The target is the SWIRM domain of the SWI/SNF complex subunit SWI3A from Arabidopsis thaliana.

Target sequence: YTIPAQSSWFLWDDIHEIERREFAEFFTESSITRTPKVYKEYRDFIINKFREDTCRRLTFTSVRKFLVGDVNLLQKVFLFLEKWGLINFSSSLKKNDH

Starting antibody Fv, with heavy (H:) and light (L:) chains each numbered sequentially: VH: QVQLQESGPGLVKPSETLSLTCTVSGFTDSYDLDHWVRQAPGKGLEWLGVIEQDIRTFYNTPFTSRLTISVDTSKNQFSLKLSSVTAADTAVYYCAREEFFTFDHWGQGTLVTVSS VL: EIVLTQSPDFQSVTPKEKVTITCRASQSGSENLHWYQQKPDQSPKLLIKHVSILESGIPSRFSGSGSGTDFTLTINSLEAEDAATYYCQQLDEKTVTFGQGTKLEIK

Predicted complex (target, then binder):
């Protein structure tokens, strides 16, 4: 799986400033249930789940059943990863996904 | 495999500062969450606080004025300081590492007695 | 602030019986509710995470259930080695809370 050029900033072993700015809920707000560790766990799980079968579009519903947390935040993480093509980048997807 | 070990003095005088260190062995994530929990003799578990490796801390409300948790990443250690102790602070002190909202790894605990 | 109240505080039980321990939260909370086992002179051990998910290596006789404010740990067919104190735990925005504990002893 090849990441889009506009996402070359992505660091597997760390969290980039682009991610930190997007997700104040995990990085700047005062909470022990929304932490940088939790964000990285969500991100890494979602990307790894997509990479198990890059020929199929990953759906939020299929990811949600594996992760505990705020549904709205989890969806925000999912949509962010999709926006940047870290998941569901169209060049890798099969047509007529059933 | 992550392992935690508490160390520090077992006896502290009233009004002094209780100081403990937890040494962590095994690979660490820059975002690991490390907790202190205590247990008075014959009593239940009491959460004290947590530190992130990026130097963000949260303390249980009764302890906010007396408790400091800090980290030394060069030694893979995090520490507890509890000031102005009384006999009520006598307890077994545990360090624990959180994985995904759960305390998966605990130290063996160290008894600290506050006595003259 | 959430308070977790366990029931019972203490129970003497016969091997092979079904044992039920309850945990009641003072407010409806997240599904960040977990169960720990502590044997005498030992550190707590994670049993059940996120209400109902059994931790790896934990015998299948342990199970968890519940929602809202009421949660249950069940031991189906108690073994002698299950004599211990059991704690529920919940996380909210800024604090971690433990229940007061439930001690099980073998008759």
């Amino acid at each position: 799986y090849t990441i889009p050029a506009q996402s070359s900033w992505f660091l597997w072993d760390d969290i980039h400033e682009i991610e930190r700015r997007e997700f104040a809920e995990f990085f700047t707000e005062s909470s022990i249930t929304r932490t940088p560790k939790v964000y990285k766990e969500y991100r890494d799980f979602i990307i790894n789940k997509f990479r198990e079968d890059t020929c199929r579009r990953l759906t939020f519903t299929s990811v949600r059943k594996f992760l505990v947390g705020d549904v709205n935040l989890l969806q925000k993480v999912f949509l962010f990863l999709e926006k940047w093509g870290l998941i569901n980048f169209s060049s890798s997807l099969k047509k007529n996904d059933h | 495999q992550v392992q935690l070990q508490e160390s520090g003095p077992g006896l502290v005088k009233p009004s002094e500062t209780l100081s403990l260190t937890c040494t962590v062995s095994g690979f660490t994530d820059s975002y690991d969450l490390d907790h202190w929990v205590r247990q008075a003799p014959g009593k239940g578990l009491e959460w004290l606080g947590v530190i992130e490796q990026d130097i963000r801390t949260f303390y249980n409300t009764p302890f906010t004025s007396r408790l400091t948790i800090s980290v030394d990443t060069s030694k893979n250690q995090f520490s507890l300081k509890l000031s102005s102790v009384t006999a009520a602070d006598t307890a077994v002190y545990y360090c624990a590492r959180e994985e995904f909202f759960t305390f998966d790894h605990w130290g063996q605990g160290t008894l600290v007695t506050v006595s003259s | 602030e959430i308070v977790l109240t366990q029931s019972p505080d203490f129970q003497s039980v016969t091997p092979k019986e079904k044992v039920t321990i309850t945990c009641r939260a003072s407010q409806s909370g997240s599904e960040n509710l977990h169960w720990y086992q502590q044997k005498p002179d030992q550190s707590p051990k994670l049993l059940i995470k996120h209400v109902s998910i059994l931790e790896s290596g934990i015998p299948s006789r342990f199970s968890g259930s519940g929602s809202g404010t009421d949660f249950t740990l069940t031991i189906n067919s108690l073994e002698a080695e299950d004599a211990a104190t059991y704690y529920c735990q919940q996380l909210d925005e800024k604090t971690v809370t433990f229940g007061q504990g439930t001690k099980l002893e073998i008759k």

None of these binders was made or assayed; all structures and outcomes are computed predictions.

## Mutant 1: L:Lys94Asn

L:Lys94, in CDR-L3, rests against target Ser30. With asparagine here, the design ranks worse than the starting Fv, which remains the baseline. The mutant cannot be placed reliably on the target, so we can only infer that the shorter side chain gives up a useful contact.

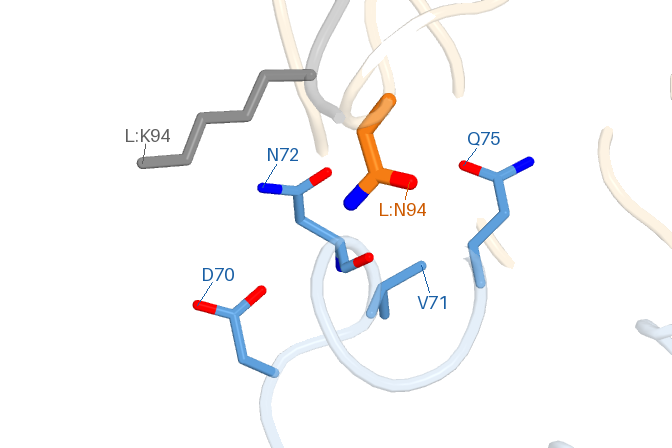
L:Lys94Asn with target Asp70, Val71, Asn72 and Gln75, showing the superimposed old side chain in gray, the new one in orange and target residues in blue. Each close-up shows one of several predicted models, with close polar atoms joined by dashes; a bond that most other predictions lack is treated as absent in the text.

## Mutant 2: H:Arg56Glu

H:Arg56, in CDR-H2, hydrogen-bonds to the backbone of target Glu29. Reversing its charge is predicted to be damaging, and arginine stays. The resulting pose is uncertain, but glutamate cannot donate that bond and may repel the target's acidic side chain.

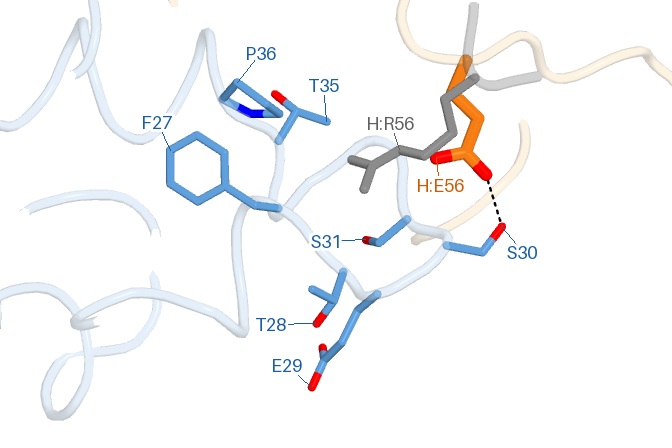
H:Arg56Glu with nearby target residues, including Glu29 and Ser30.

## Mutant 3: L:Thr95Trp

L:Thr95, in CDR-L3, only grazes target Ile32. Tryptophan is predicted to be tolerated, without benefit, and is not kept. The ring also just brushes Ile32, suggesting that its extra bulk finds little to pack against.

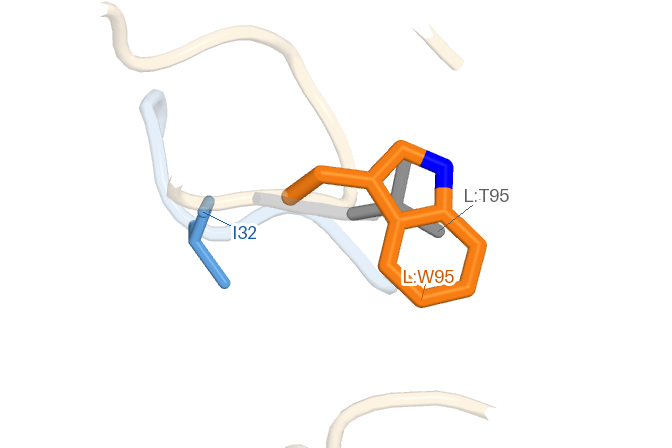
L:Thr95Trp beside target Ile32.

## Mutant 4: L:Glu31Tyr/L:Asn32Asp

In CDR-L1, L:Glu31 has no consistent partner, while L:Asn32 lightly touches target Thr33 and Val68. The double mutant scores far above the baseline and replaces it.

L:Tyr31 hydrogen-bonds to target Thr33 and lies against it and Gly69, while L:Asp32 meets target Val68. Nearby, L:Leu91 and L:Glu93 engage target Thr33, and H:Phe101 gains contact with target Val68 as L:His50 loses it. Tyrosine plausibly helps by offering both a ring and a hydroxyl to this partly polar patch, but this comparison cannot divide the credit between the mutations.

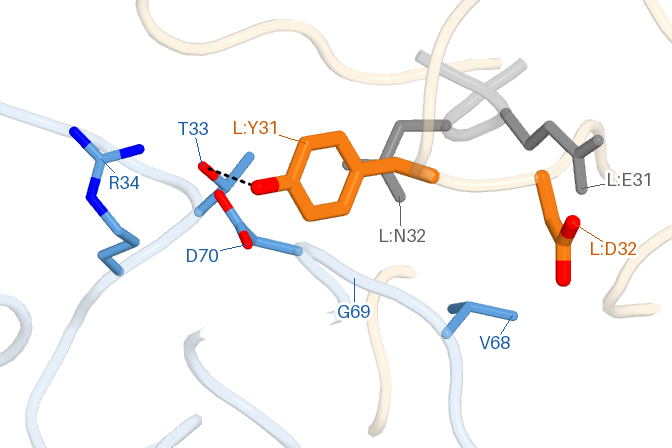
L:Glu31Tyr/L:Asn32Asp with target Thr33, Arg34, Val68, Gly69 and Asp70.

## Mutant 5: H:Glu98Leu

H:Glu98, in CDR-H3, makes marginal contact with target Glu41. Leucine is expected to enhance affinity and joins the baseline. Its own contact remains marginal, but the neighboring H:Glu99 no longer sits close to target Glu41, and the heavy chain gains packing on target Thr35 and Pro36. The likely benefit is less repulsion between negative charges.

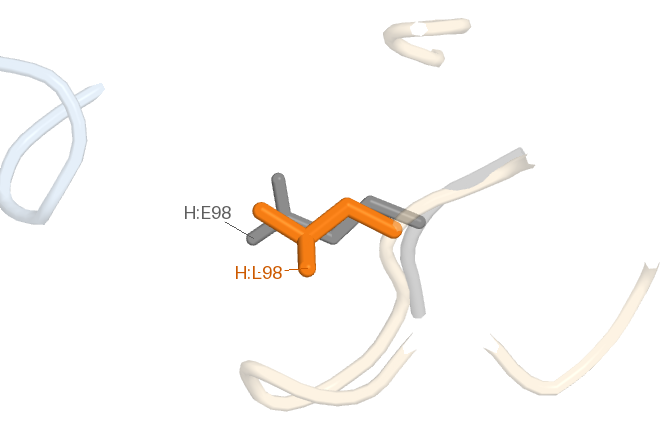
H:Glu98Leu, with no target residue close enough to draw.

## Mutant 6: L:Asp92Ser

L:Asp92, in CDR-L3, skims target Ile32 and Thr33. Serine ranks far worse, so aspartate stays. The same faint contacts persist and do not explain the drop, although some heavy-chain contacts disappear, including a salt bridge from H:Asp29 to target Lys40. Aspartate may help hold its own loop in shape.

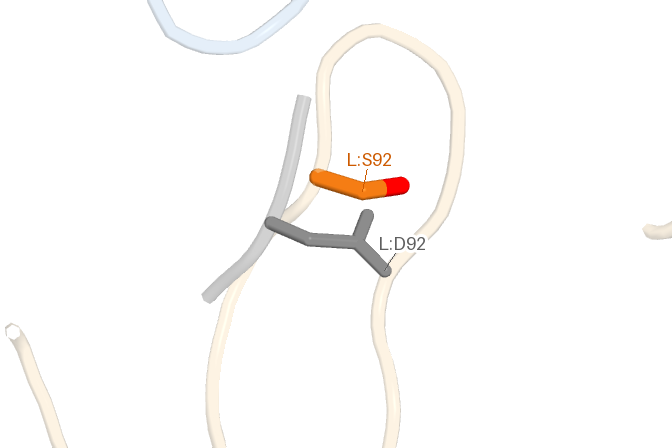
The old and new side chains of L:Asp92Ser.

## Mutant 7: H:Tyr31Met

H:Tyr31, in CDR-H1, hydrogen-bonds to target Asp14 and Arg20 and nestles among Asp14, Ile15, Pro36, Lys37 and Lys40. The mutant is predicted to bind far worse and is discarded. Methionine finds no lasting contact, and the salt bridges from H:Asp29 to target Lys40 and H:Asp32 to target Lys37 are lost. This site appears to need tyrosine's flat ring and polar tip, both of which methionine lacks.

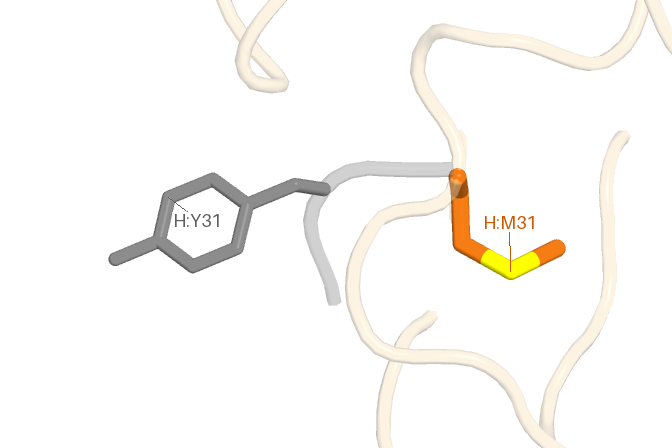
The old and new side chains of H:Tyr31Met, with the binders superimposed.

## Mutant 8: H:Leu98Asn

H:Leu98 only just reaches target Glu41. Asparagine scores about level with the baseline, which keeps leucine. The new side chain grazes target Lys37 and Glu41. Since polar and hydrophobic neutral residues do equally well, the earlier gain here probably came from removing glutamate's charge.

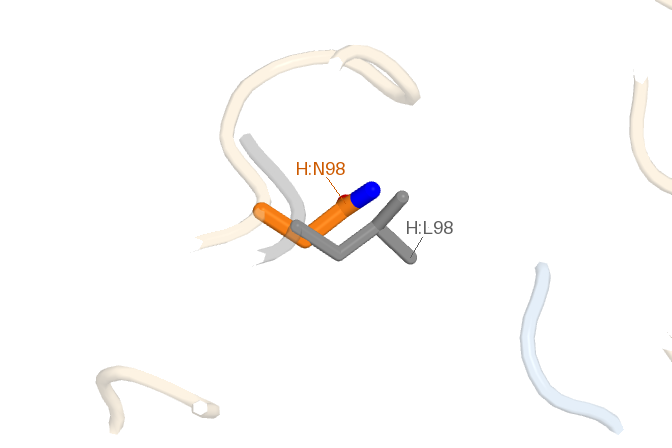
The old and new side chains of H:Leu98Asn.

## Mutant 9: L:Tyr31Met/L:Leu91Tyr

L:Tyr31 packs against and hydrogen-bonds to target Thr33, while L:Leu91, in CDR-L3, brushes target Ile32 and Thr33. Together the mutations are expected to reduce affinity, and neither is kept. L:Tyr91 settles against target Thr33, but L:Met31 has no stable partner. Losing the CDR-L1 tyrosine may outweigh the new packing, though either mutation could be responsible.

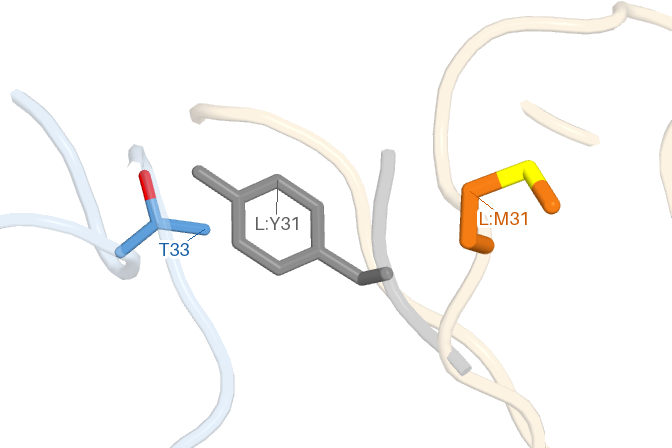
L:Tyr31Met beside target Thr33.

## Mutant 10: L:Asp92Val/L:Thr95Phe

Both original CDR-L3 residues lightly touch target Ile32, and L:Asp92 also grazes target Thr33. The pair scores far below the baseline and is dropped. No dependable pose emerges. Because serine at L:92 was costly and tryptophan at L:95 was tolerated, loss of the aspartate is the likelier cause, although it is not isolated here.

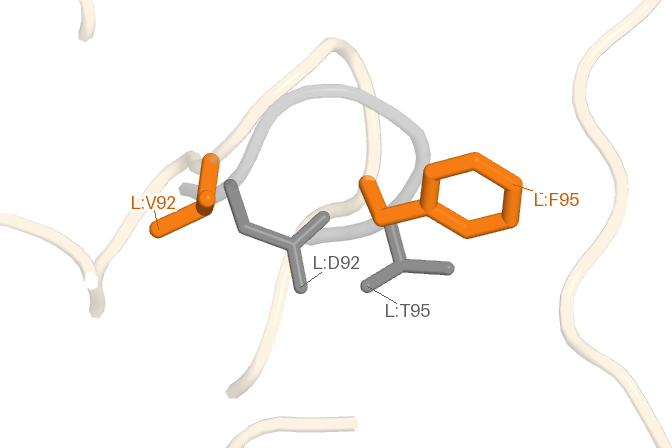
L:Asp92Val/L:Thr95Phe, with the old and new binders superimposed.

## Mutant 11: H:Phe100Ile

H:Phe100, in CDR-H3, lies against target Glu41 and Leu67, and its backbone hydrogen-bonds to that glutamate. Isoleucine is predicted to be damaging, leaving the baseline unchanged. It contacts target Val38 and Glu41 but loses Leu67 and the hydrogen bond, while H:Phe101 loses target Val38. A short, branched side chain probably cannot span the surface that the ring covers.

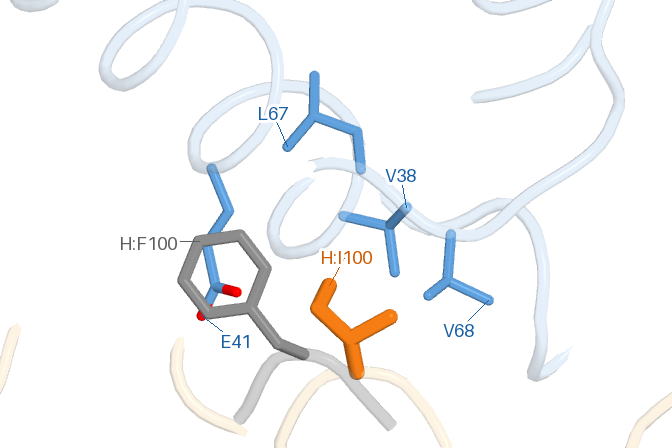
H:Phe100Ile with target Val38, Glu41, Leu67 and Val68.

## Mutant 12: H:Glu52Phe

H:Glu52, in CDR-H2, hydrogen-bonds to target Ser30 and rests on Thr35 and Pro36. Phenylalanine ranks about the same and is not adopted. It preserves the packing and adds target Glu29, which may offset the missing hydrogen bond.

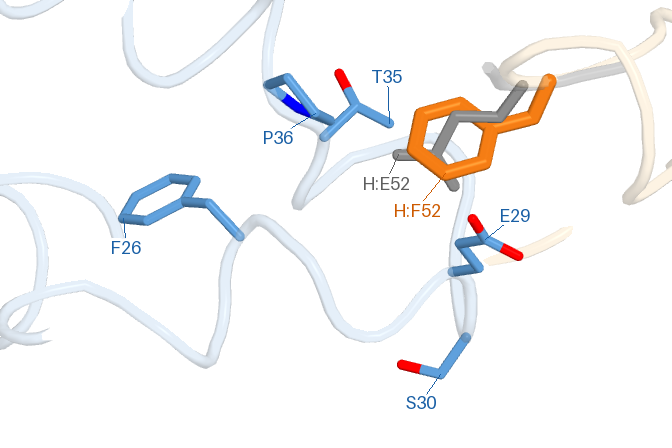
H:Glu52Phe with target Phe26, Glu29, Ser30, Thr35 and Pro36.

## Mutant 13: H:Phe101Val

H:Phe101, in CDR-H3, sits among target Thr33, Val38 and Val68. Valine is expected to reduce affinity sharply, so phenylalanine remains. The modelled pose is too uncertain to read contacts from. Valine is also hydrophobic, but presumably too small to bridge these residues.

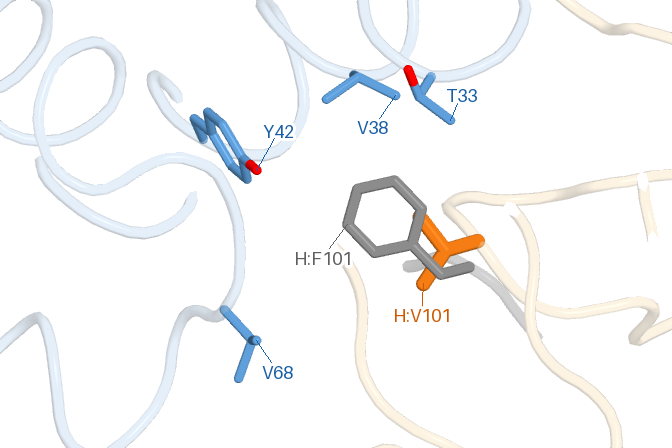
H:Phe101Val with target Thr33, Val38, Tyr42 and Val68.

## Mutant 14: H:Phe100Asn

Here a small amide replaces the H:Phe100 ring that covers target Glu41 and Leu67. The mutant ranks worse and is set aside. The backbone hydrogen bond to target Glu41 survives, but the packing does not. Together with the isoleucine result, this suggests that the broad ring itself matters.

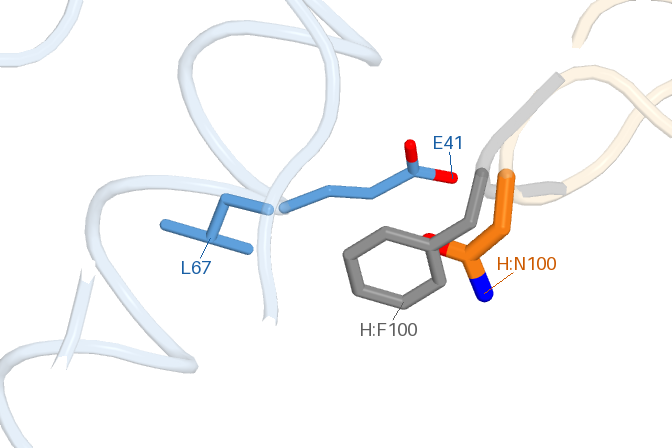
H:Phe100Asn with target Glu41 and Leu67.

## Mutant 15: L:Val96Ile

L:Val96, in CDR-L3, makes no persistent contact with the target. Isoleucine is predicted to be advantageous and is carried forward. It just reaches target Ile32, so its extra carbon may fill a small gap. The contacts explain this gain poorly, since others disappear, including the hydrogen bond from L:Tyr31 to target Thr33.

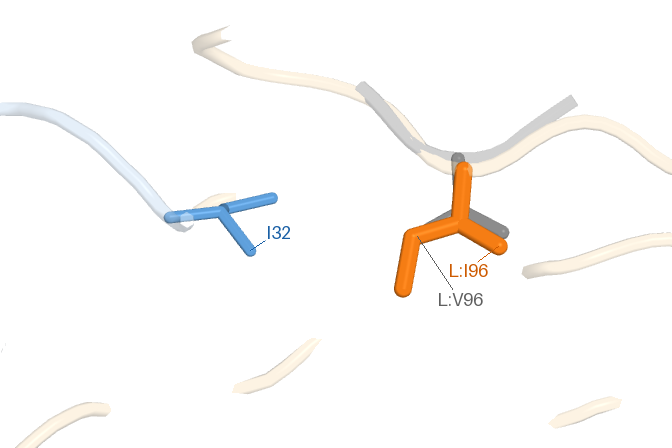
L:Val96Ile beside target Ile32.

## Mutant 16: H:Glu52Gln/H:Arg56Gln

In this baseline, H:Glu52 rests on target Thr35 and Pro36, and H:Arg56 hydrogen-bonds to the backbone of target Glu29. The double mutant is predicted to bind worse and is not retained.

H:Gln52 touches target Thr35 and hydrogen-bonds to Ser30, but H:Gln56 has no regular partner, and H:Phe58 loses its packing against target Ser30 and Ile32. Removing arginine is the likelier cause, given the earlier single mutants at these positions, but the pair cannot prove it.

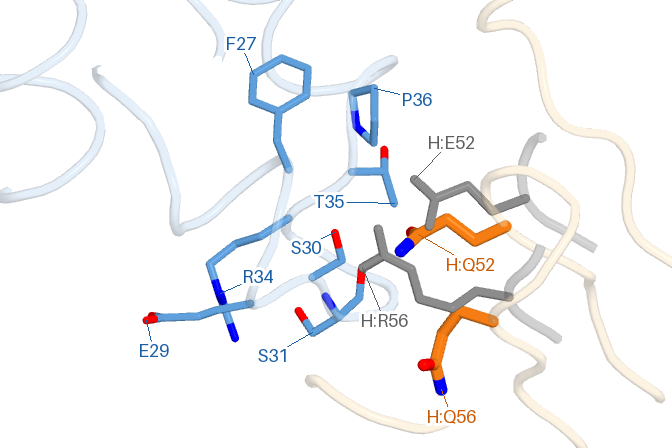
H:Glu52Gln/H:Arg56Gln with target residues including Glu29, Ser30, Thr35 and Pro36.

## The final design and the target's preferences

The best design is mutant 15, which carries H:Glu98Leu/L:Glu31Tyr/L:Asn32Asp/L:Val96Ile. It ranks far better than the start, and its interface is predicted with confidence.

Final sequence: VH: QVQLQESGPGLVKPSETLSLTCTVSGFTDSYDLDHWVRQAPGKGLEWLGVIEQDIRTFYNTPFTSRLTISVDTSKNQFSLKLSSVTAADTAVYYCARLEFFTFDHWGQGTLVTVSS VL: EIVLTQSPDFQSVTPKEKVTITCRASQSGSYDLHWYQQKPDQSPKLLIKHVSILESGIPSRFSGSGSGTDFTLTINSLEAEDAATYYCQQLDEKTITFGQGTKLEIK

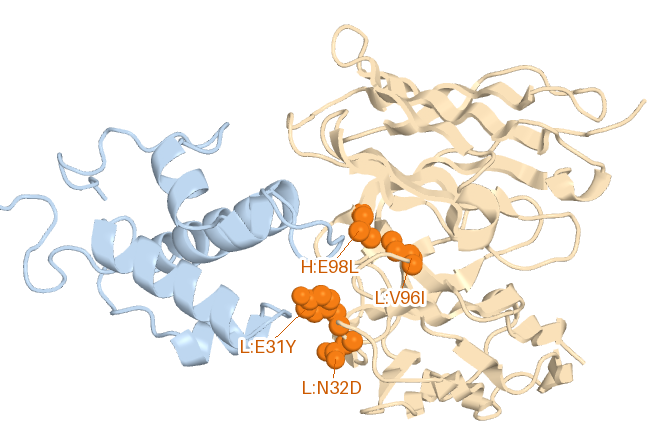
The final complex, with the target in pale blue, the binder in pale orange and side chains that differ from the start as orange spheres.

The predictions favor an interface built on aromatic side chains. H:Tyr31 combines packing with hydrogen bonds to target Asp14 and Arg20. H:Phe100 covers target Glu41, Phe45 and Leu67, and H:Phe101 covers target Thr33 and Val38. L:Tyr31, favored in combination with L:Asp32, lies over target Thr33, Val68 and Gly69.

Around these rings, the preferred design matches charges and hydrogen bonds locally. H:Asp29 and H:Asp32 pair with target Lys40 and Lys37, H:Arg56 reaches the backbone of target Glu29, and L:Glu93 bonds along the target loop from Ser31 to Arg34. Target Ile32 has hydrophobic neighbors in H:Trp47, H:Phe58 and, marginally, L:Ile96.

A neutral residue is preferred at H:98, near target Glu41, while H:52 and L:95 accept large rings without gain. The predictions argue against swapping the key aromatics for nonaromatic residues, removing H:Arg56, or replacing L:Asp92, which appears to matter despite scarcely touching the target.